# Exploring a nanobody interface with NusB

The surface this nanobody covers on NusB, a transcription antitermination protein from Rhodospirillales, is built from several helices and their neighbouring loops. It mixes phenylalanines, a valine, prolines and a tryptophan with polar and charged side chains.

Target sequence: MTASDAPSSRPTRRSRTIARVAAVQALFQCEQSGDNAETVINQFVRHRRVAAGASFEDGHIPDADLSLFQVLVRGTTLEQDRIDHVLADTLPENWPLPRLDPVLRALLRAAVYELIETDTPDRIIINEYLDVAHGFFSGDAPKMVNGVLDTVSRRNEDNP

Starting nanobody: QWQLVESGGGLVQAGGSLRLSCTASGFSISGYTLGWYRQTAGNEREWVAFILTEGATFYADSVEGRFTISRDNAKNTVYLQMNSLKPEDTAVYYCAAFGTSPSPNLEWQYWGQGTPVTVSS

Each step makes one mutation in the working design, meaning the best variant so far, and compares the two. All structures and binding effects here come from computation, not from measurement. Residues are numbered sequentially along each chain, not by an antibody scheme.

## Step 1: F98G

Phe98, in the nanobody's CDR3 loop, rests against NusB's Pro102. What happens when glycine takes its place?

Prediction: Binding is predicted to be worse, and no reliable pose emerges for the variant. Glycine removes the ring and loosens the backbone, either of which could unsettle the loop. Phe98 stays.

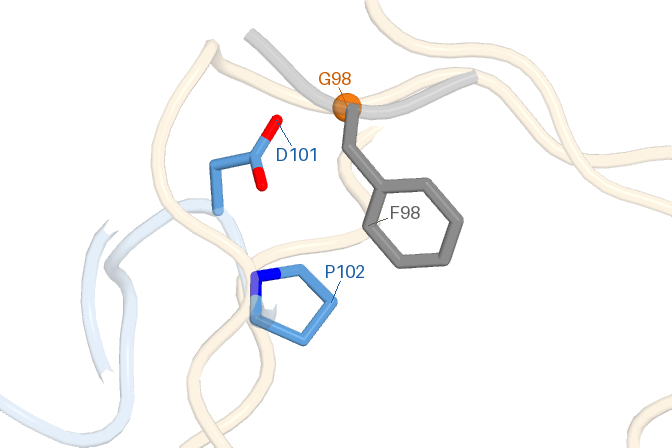
F98G is laid onto the earlier design's pose, with the old side chain gray, the new residue orange and NusB's Asp101 and Pro102 blue. Dashes in these pictures mark polar contacts in a single prediction; the text follows the consensus of the predictions, so the two can differ.

## Step 2: F58M

In CDR2, Phe58 lies against the target's Gln25, Phe28, Val103 and Phe136. How does a flexible methionine compare?

Prediction: The swap is predicted to be tolerated, with little change either way. Met58 keeps these contacts except the one to Phe136, so another nonpolar side chain can apparently do much of the job. The working design keeps Phe58.

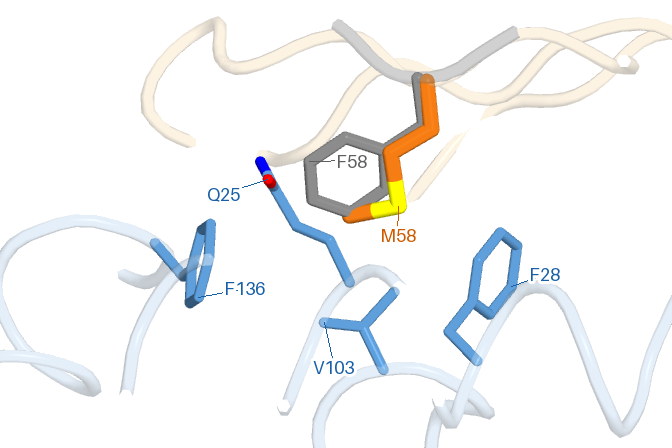
F58M is shown with NusB's Gln25, Phe28, Val103 and Phe136.

## Step 3: A56V

Ala56 of CDR2 touches NusB's Phe136. What does the larger, branched valine do here?

Prediction: Predicted affinity rises sharply. Val56 still meets Phe136 and also reaches the target's Ala52 and Gly53. Its extra methyl groups probably fill space that alanine leaves open, burying more nonpolar surface. A56V joins the working design.

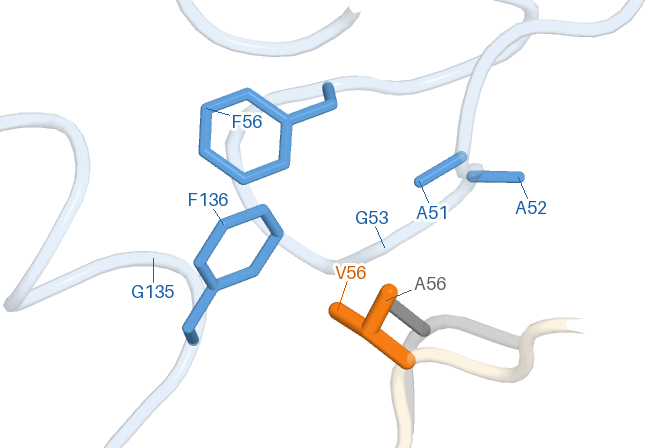
A56V appears among target residues including Ala52, Gly53, Phe56 and Phe136.

## Step 4: G99N

Gly99 in CDR3 only grazes the target's Asp101. What if it becomes a polar asparagine?

Prediction: The variant comes out far behind in the prediction and cannot be placed on NusB with confidence. Asparagine may be too bulky or too polar for this spot in the loop, though there are no contacts to confirm it. The mutation is dropped.

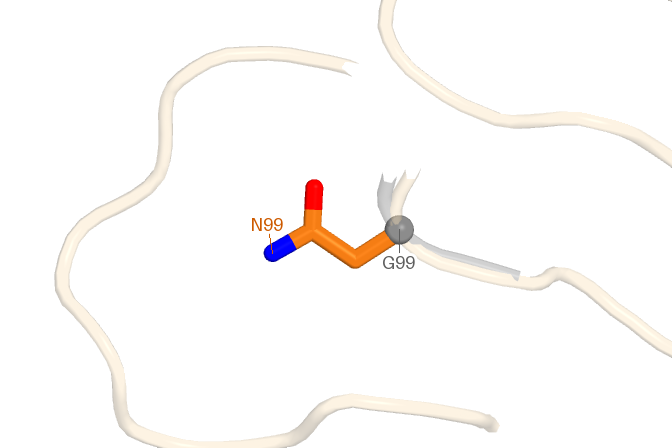
G99N is laid onto the earlier design's pose, with no target residue close enough to draw.

## Step 5: E54F

CDR2's Glu54 lies along NusB's Gly135, Phe136 and Phe137, and its backbone hydrogen-bonds to that of Phe136. How does phenylalanine fare beside these aromatic neighbours?

Prediction: It is predicted to be very damaging, and the binding pose becomes uncertain. A rigid ring may fit poorly where a flexible, polar side chain follows the target's surface. Glu54 is retained.

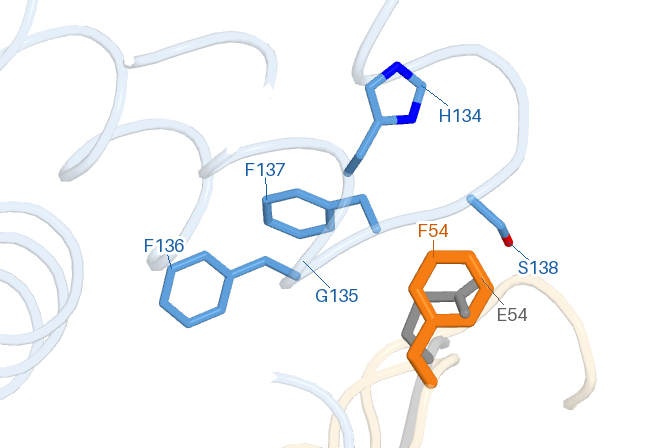
E54F is shown beside the NusB stretch from His134 to Ser138.

## Step 6: T53F

Next door in CDR2, Thr53 hydrogen-bonds to the backbone of the target's Ser138. What follows from a phenylalanine at this position?

Prediction: Predicted affinity falls steeply, with no dependable model of the complex. Phenylalanine has no hydroxyl to make that bond and needs much more room, and both differences probably count. Thr53 remains.

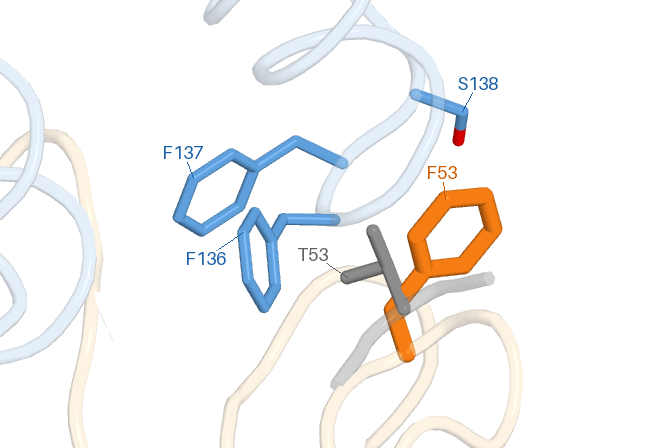
T53F is shown with the target's Phe136, Phe137 and Ser138.

## Step 7: E54H

Back at the nanobody's Glu54, which runs alongside NusB's Gly135 to Phe137, what is the effect of histidine's polar ring?

Prediction: This variant is predicted to bind worse. His54 keeps the same neighbours and the backbone hydrogen bond to Phe136, so the contacts do not explain the decline. Glutamate's charge or flexibility may matter, and it stays.

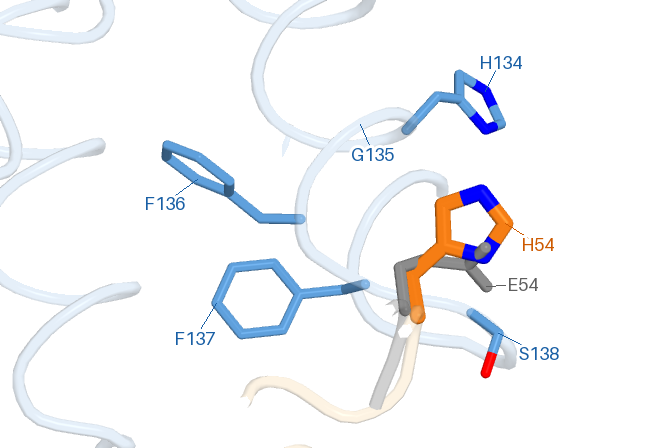
E54H sits next to target residues His134 through Ser138.

## Step 8: F50Y

Phe50 of CDR2 nestles against NusB's Phe28, Pro102 and Val103. What difference does tyrosine's added hydroxyl make?

Prediction: The addition is predicted to be very harmful. Tyr50 touches the same residues, so no lost contact accounts for it. All of those neighbours are nonpolar, and the hydroxyl may be crowded or cut off from water without a hydrogen-bond partner. Phe50 is kept.

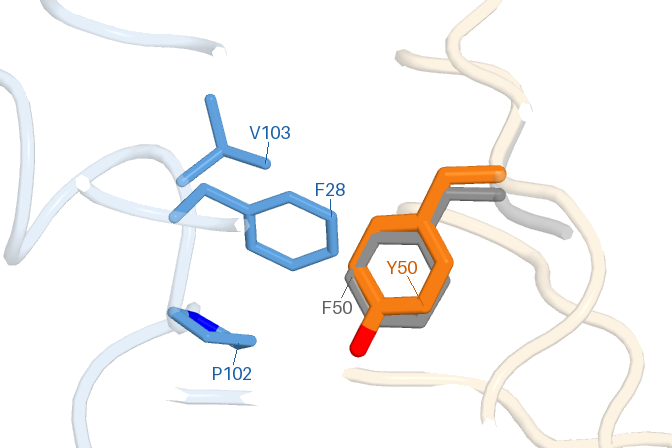
F50Y is shown with NusB's Phe28, Pro102 and Val103.

## Step 9: G99A

The nanobody's Gly99 makes only glancing contact with the target's Asp101. How does the design respond to alanine there?

Prediction: Alanine comes out ahead in the prediction. It too scarcely touches Asp101, and the nanobody's Ser101 loses contact with NusB's Asp140, so the contacts offer no clear reason. A methyl group may steady CDR3 in a space that cannot take asparagine. G99A is carried forward with A56V.

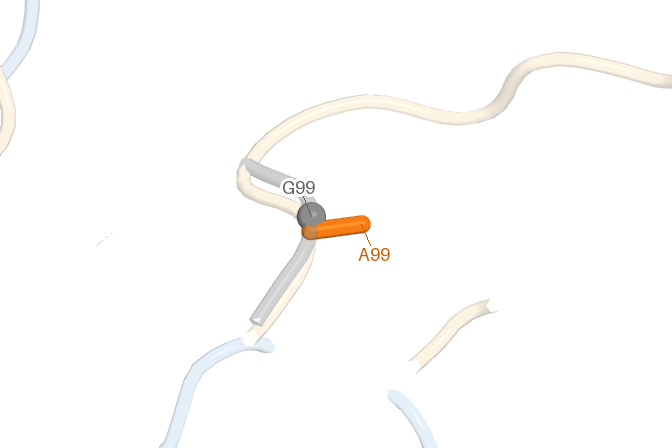
G99A is seen in close-up, with no NusB residue near enough to appear.

## Step 10: T33S

Thr33 in CDR1 forms a hydrogen bond with NusB's Asp101. What happens with serine, which has the hydroxyl but lacks the methyl group?

Prediction: The mutation is predicted to be advantageous. Ser33 preserves the bond, while the nanobody's Leu52 loses a contact with the target's Phe137. Neither fact explains the gain, but the smaller residue may position its hydroxyl more easily. T33S enters the working design.

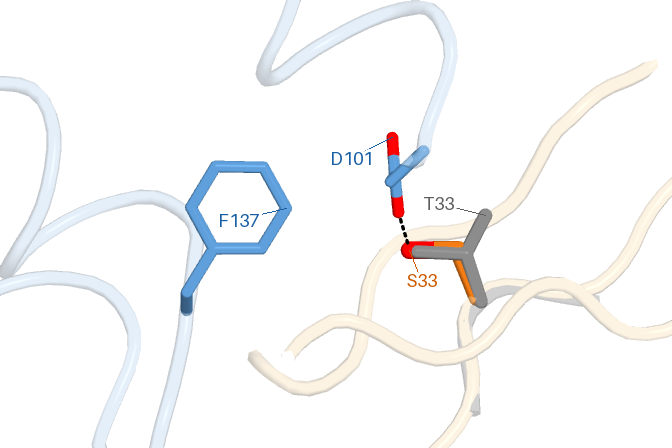
T33S is shown with the target's Asp101 and Phe137.

## Step 11: F58Y

The nanobody's Phe58 still contacts NusB's Gln25, Phe28, Val103 and Phe136. How does tyrosine behave in its place?

Prediction: Binding is predicted to be much worse. Tyr58 loses Phe28 and Val103, and the backbone hydrogen bond between the nanobody's Glu54 and the target's Phe136 disappears. Since methionine is tolerated, the likely problem is fitting a hydroxyl on a rigid ring into a largely nonpolar site. Phe58 stays.

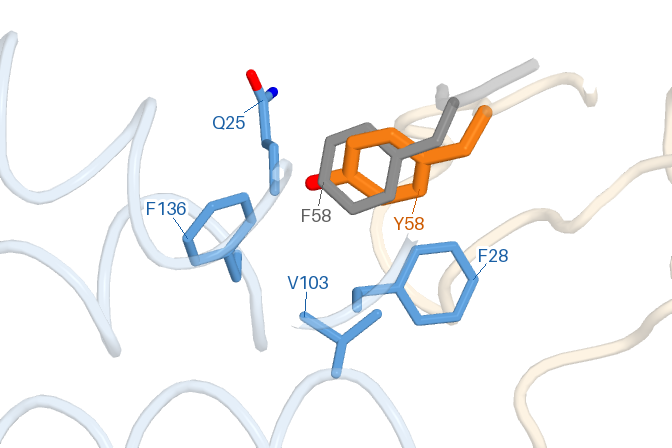
F58Y appears among NusB's Gln25, Phe28, Val103 and Phe136.

## Step 12: S101R

Ser101 of CDR3 leans on the target's Trp95. What does a long, positively charged arginine change?

Prediction: Predicted affinity falls, even though Arg101 keeps the Trp95 contact and adds a salt bridge to NusB's Asp140. The new pairing may not repay the cost of immobilising a long side chain and stripping water from the charges. Ser101 is retained.

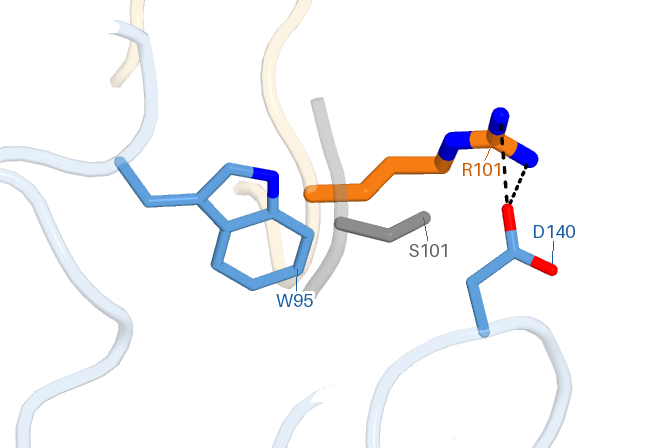
S101R is shown with the target's Trp95 and Asp140.

## Step 13: T100G

CDR3's Thr100 sits against NusB's Asp101 and Phe137. What if its side chain is removed?

Prediction: Removal is predicted to be highly damaging. Gly100 only brushes the target's Asp101 and Leu104. In CDR2, Thr53 loses its hydrogen bonds to the backbone of NusB's Phe136 and Ser138, and Glu54 trades contact with the target's Gly135 for a hydrogen bond to Ser138. Thr100 seems to help seat the neighbouring loop, and it remains.

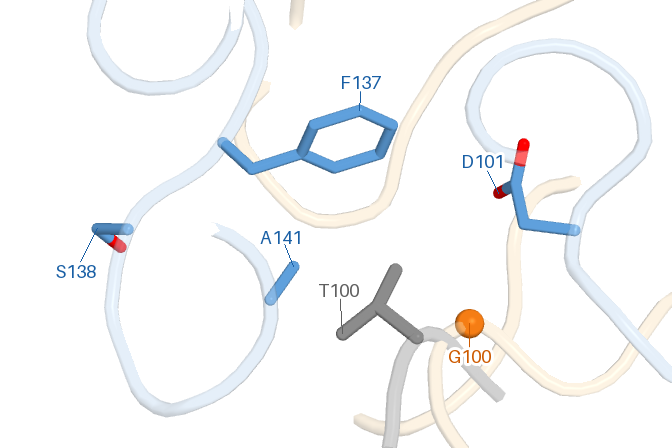
T100G is shown near NusB's Asp101, Phe137, Ser138 and Ala141.

## Step 14: S30G

Ser30 in CDR1 is just within reach of the target's Ser138. How does glycine compare?

Prediction: The mutation is predicted to be harmless, but brings no clear gain. Gly30 makes the same marginal contact, suggesting that this side chain contributes little. The working design is unchanged.

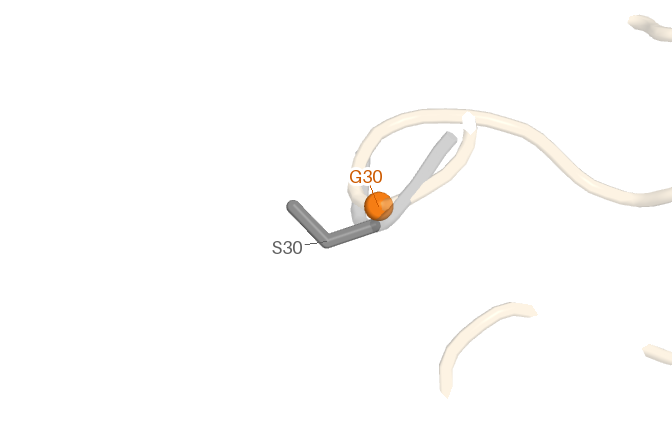
S30G is seen in close-up, with no target residue within drawing range.

## Step 15: E54D

The nanobody's Glu54 now spans NusB's Gly135 to Ser138 and keeps its backbone bond to Phe136. What comes of aspartate, equal in charge but one carbon shorter?

Prediction: Aspartate comes out far behind in the prediction. Asp54 touches only Phe136, and both it and the nanobody's Thr53 lose their hydrogen bonds to that residue's backbone. A new backbone bond between the nanobody's Ala99 and the target's Asp101 does not compensate. Charge alone appears insufficient without glutamate's reach, and Glu54 stays.

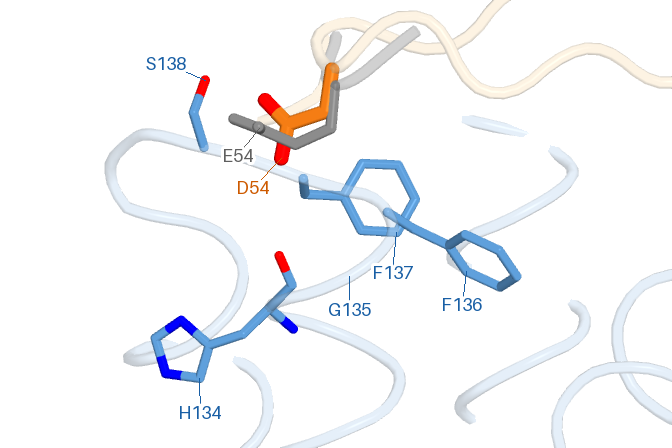
E54D lies beside NusB's His134 through Ser138.

## Step 16: L52M

Leu52 of CDR2 meets the target's Val103 and Phe136. How does the longer, unbranched methionine fare?

Prediction: There is a large fall in predicted affinity. Met52 keeps both contacts and adds NusB's Phe137, but the pose shifts and the nanobody's Glu54 loses its backbone bond to Phe136. Accommodating methionine probably disturbs the fit of the surrounding loop. Leu52 is kept.

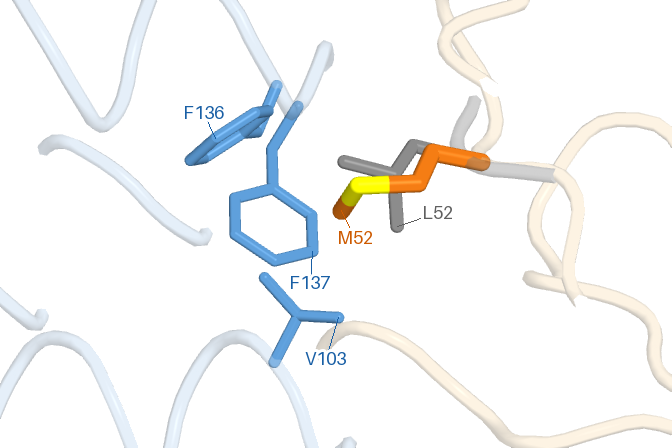
L52M is shown with the target's Val103, Phe136 and Phe137.

## Step 17: P102T

The nanobody's own Pro102, in CDR3, rests on NusB's Trp95. What happens when threonine replaces it?

Prediction: The variant is predicted to bind much worse. Thr102 touches the target's Trp95 and Met144. In CDR2, Leu52 gains contact with NusB's Phe137, while Thr53 loses its bond to the backbone of NusB's Phe136. Proline's ring probably both shapes CDR3 and suits the flat tryptophan, so the mutation is set aside.

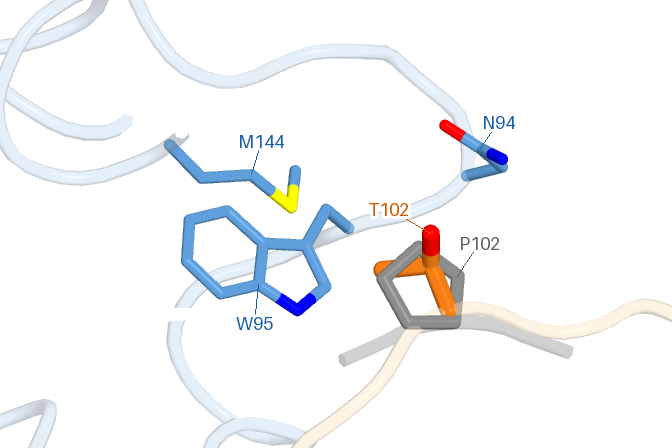
P102T is shown with NusB's Asn94, Trp95 and Met144.

## The design with T33S, A56V and G99A

The best variant of the series carries these three mutations. It is predicted to bind far better than the starting nanobody, and its interface is modelled with confidence.

Final nanobody: QWQLVESGGGLVQAGGSLRLSCTASGFSISGYSLGWYRQTAGNEREWVAFILTEGVTFYADSVEGRFTISRDNAKNTVYLQMNSLKPEDTAVYYCAAFATSPSPNLEWQYWGQGTPVTVSS

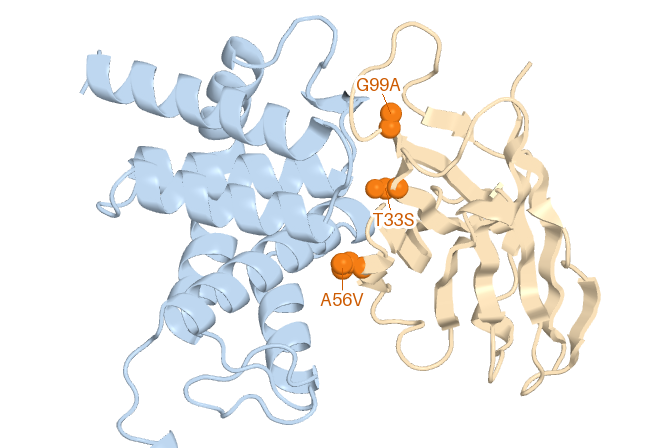
The whole final complex shows NusB in pale blue and the nanobody in pale orange, with the side chains from T33S, A56V and G99A as orange spheres.

## What NusB wants from a binder

The predictions favor a close, nonpolar fit over NusB's Phe28, Pro102, Val103 and Phe136, supplied by the nanobody's Phe50, Leu52, Val56, Phe58 and Phe98. Valine is strongly preferred to alanine at position 56, and methionine is tolerated at 58 but not at 52. Framework residues Tyr37, Trp47, Asp61 and Glu64 add contacts whose importance is untested.

Around that patch, the predictions favor precisely sized side chains: serine at 33 to bond with NusB's Asp101, and threonine at 53 and glutamate at 54 to follow the target's Gly135 to Ser138. In CDR3 they favor a small alanine at 99, threonine at 100, serine over arginine at 101, and proline at 102 against NusB's Trp95.

They argue against tyrosine at binder positions 50 and 58, rings at 53 and 54, aspartate at 54, asparagine at 99, and glycine at 98 or 100. Extra contacts alone are a poor guide here: the favored mutations each add or remove only a carbon or two while preserving that position's existing interactions.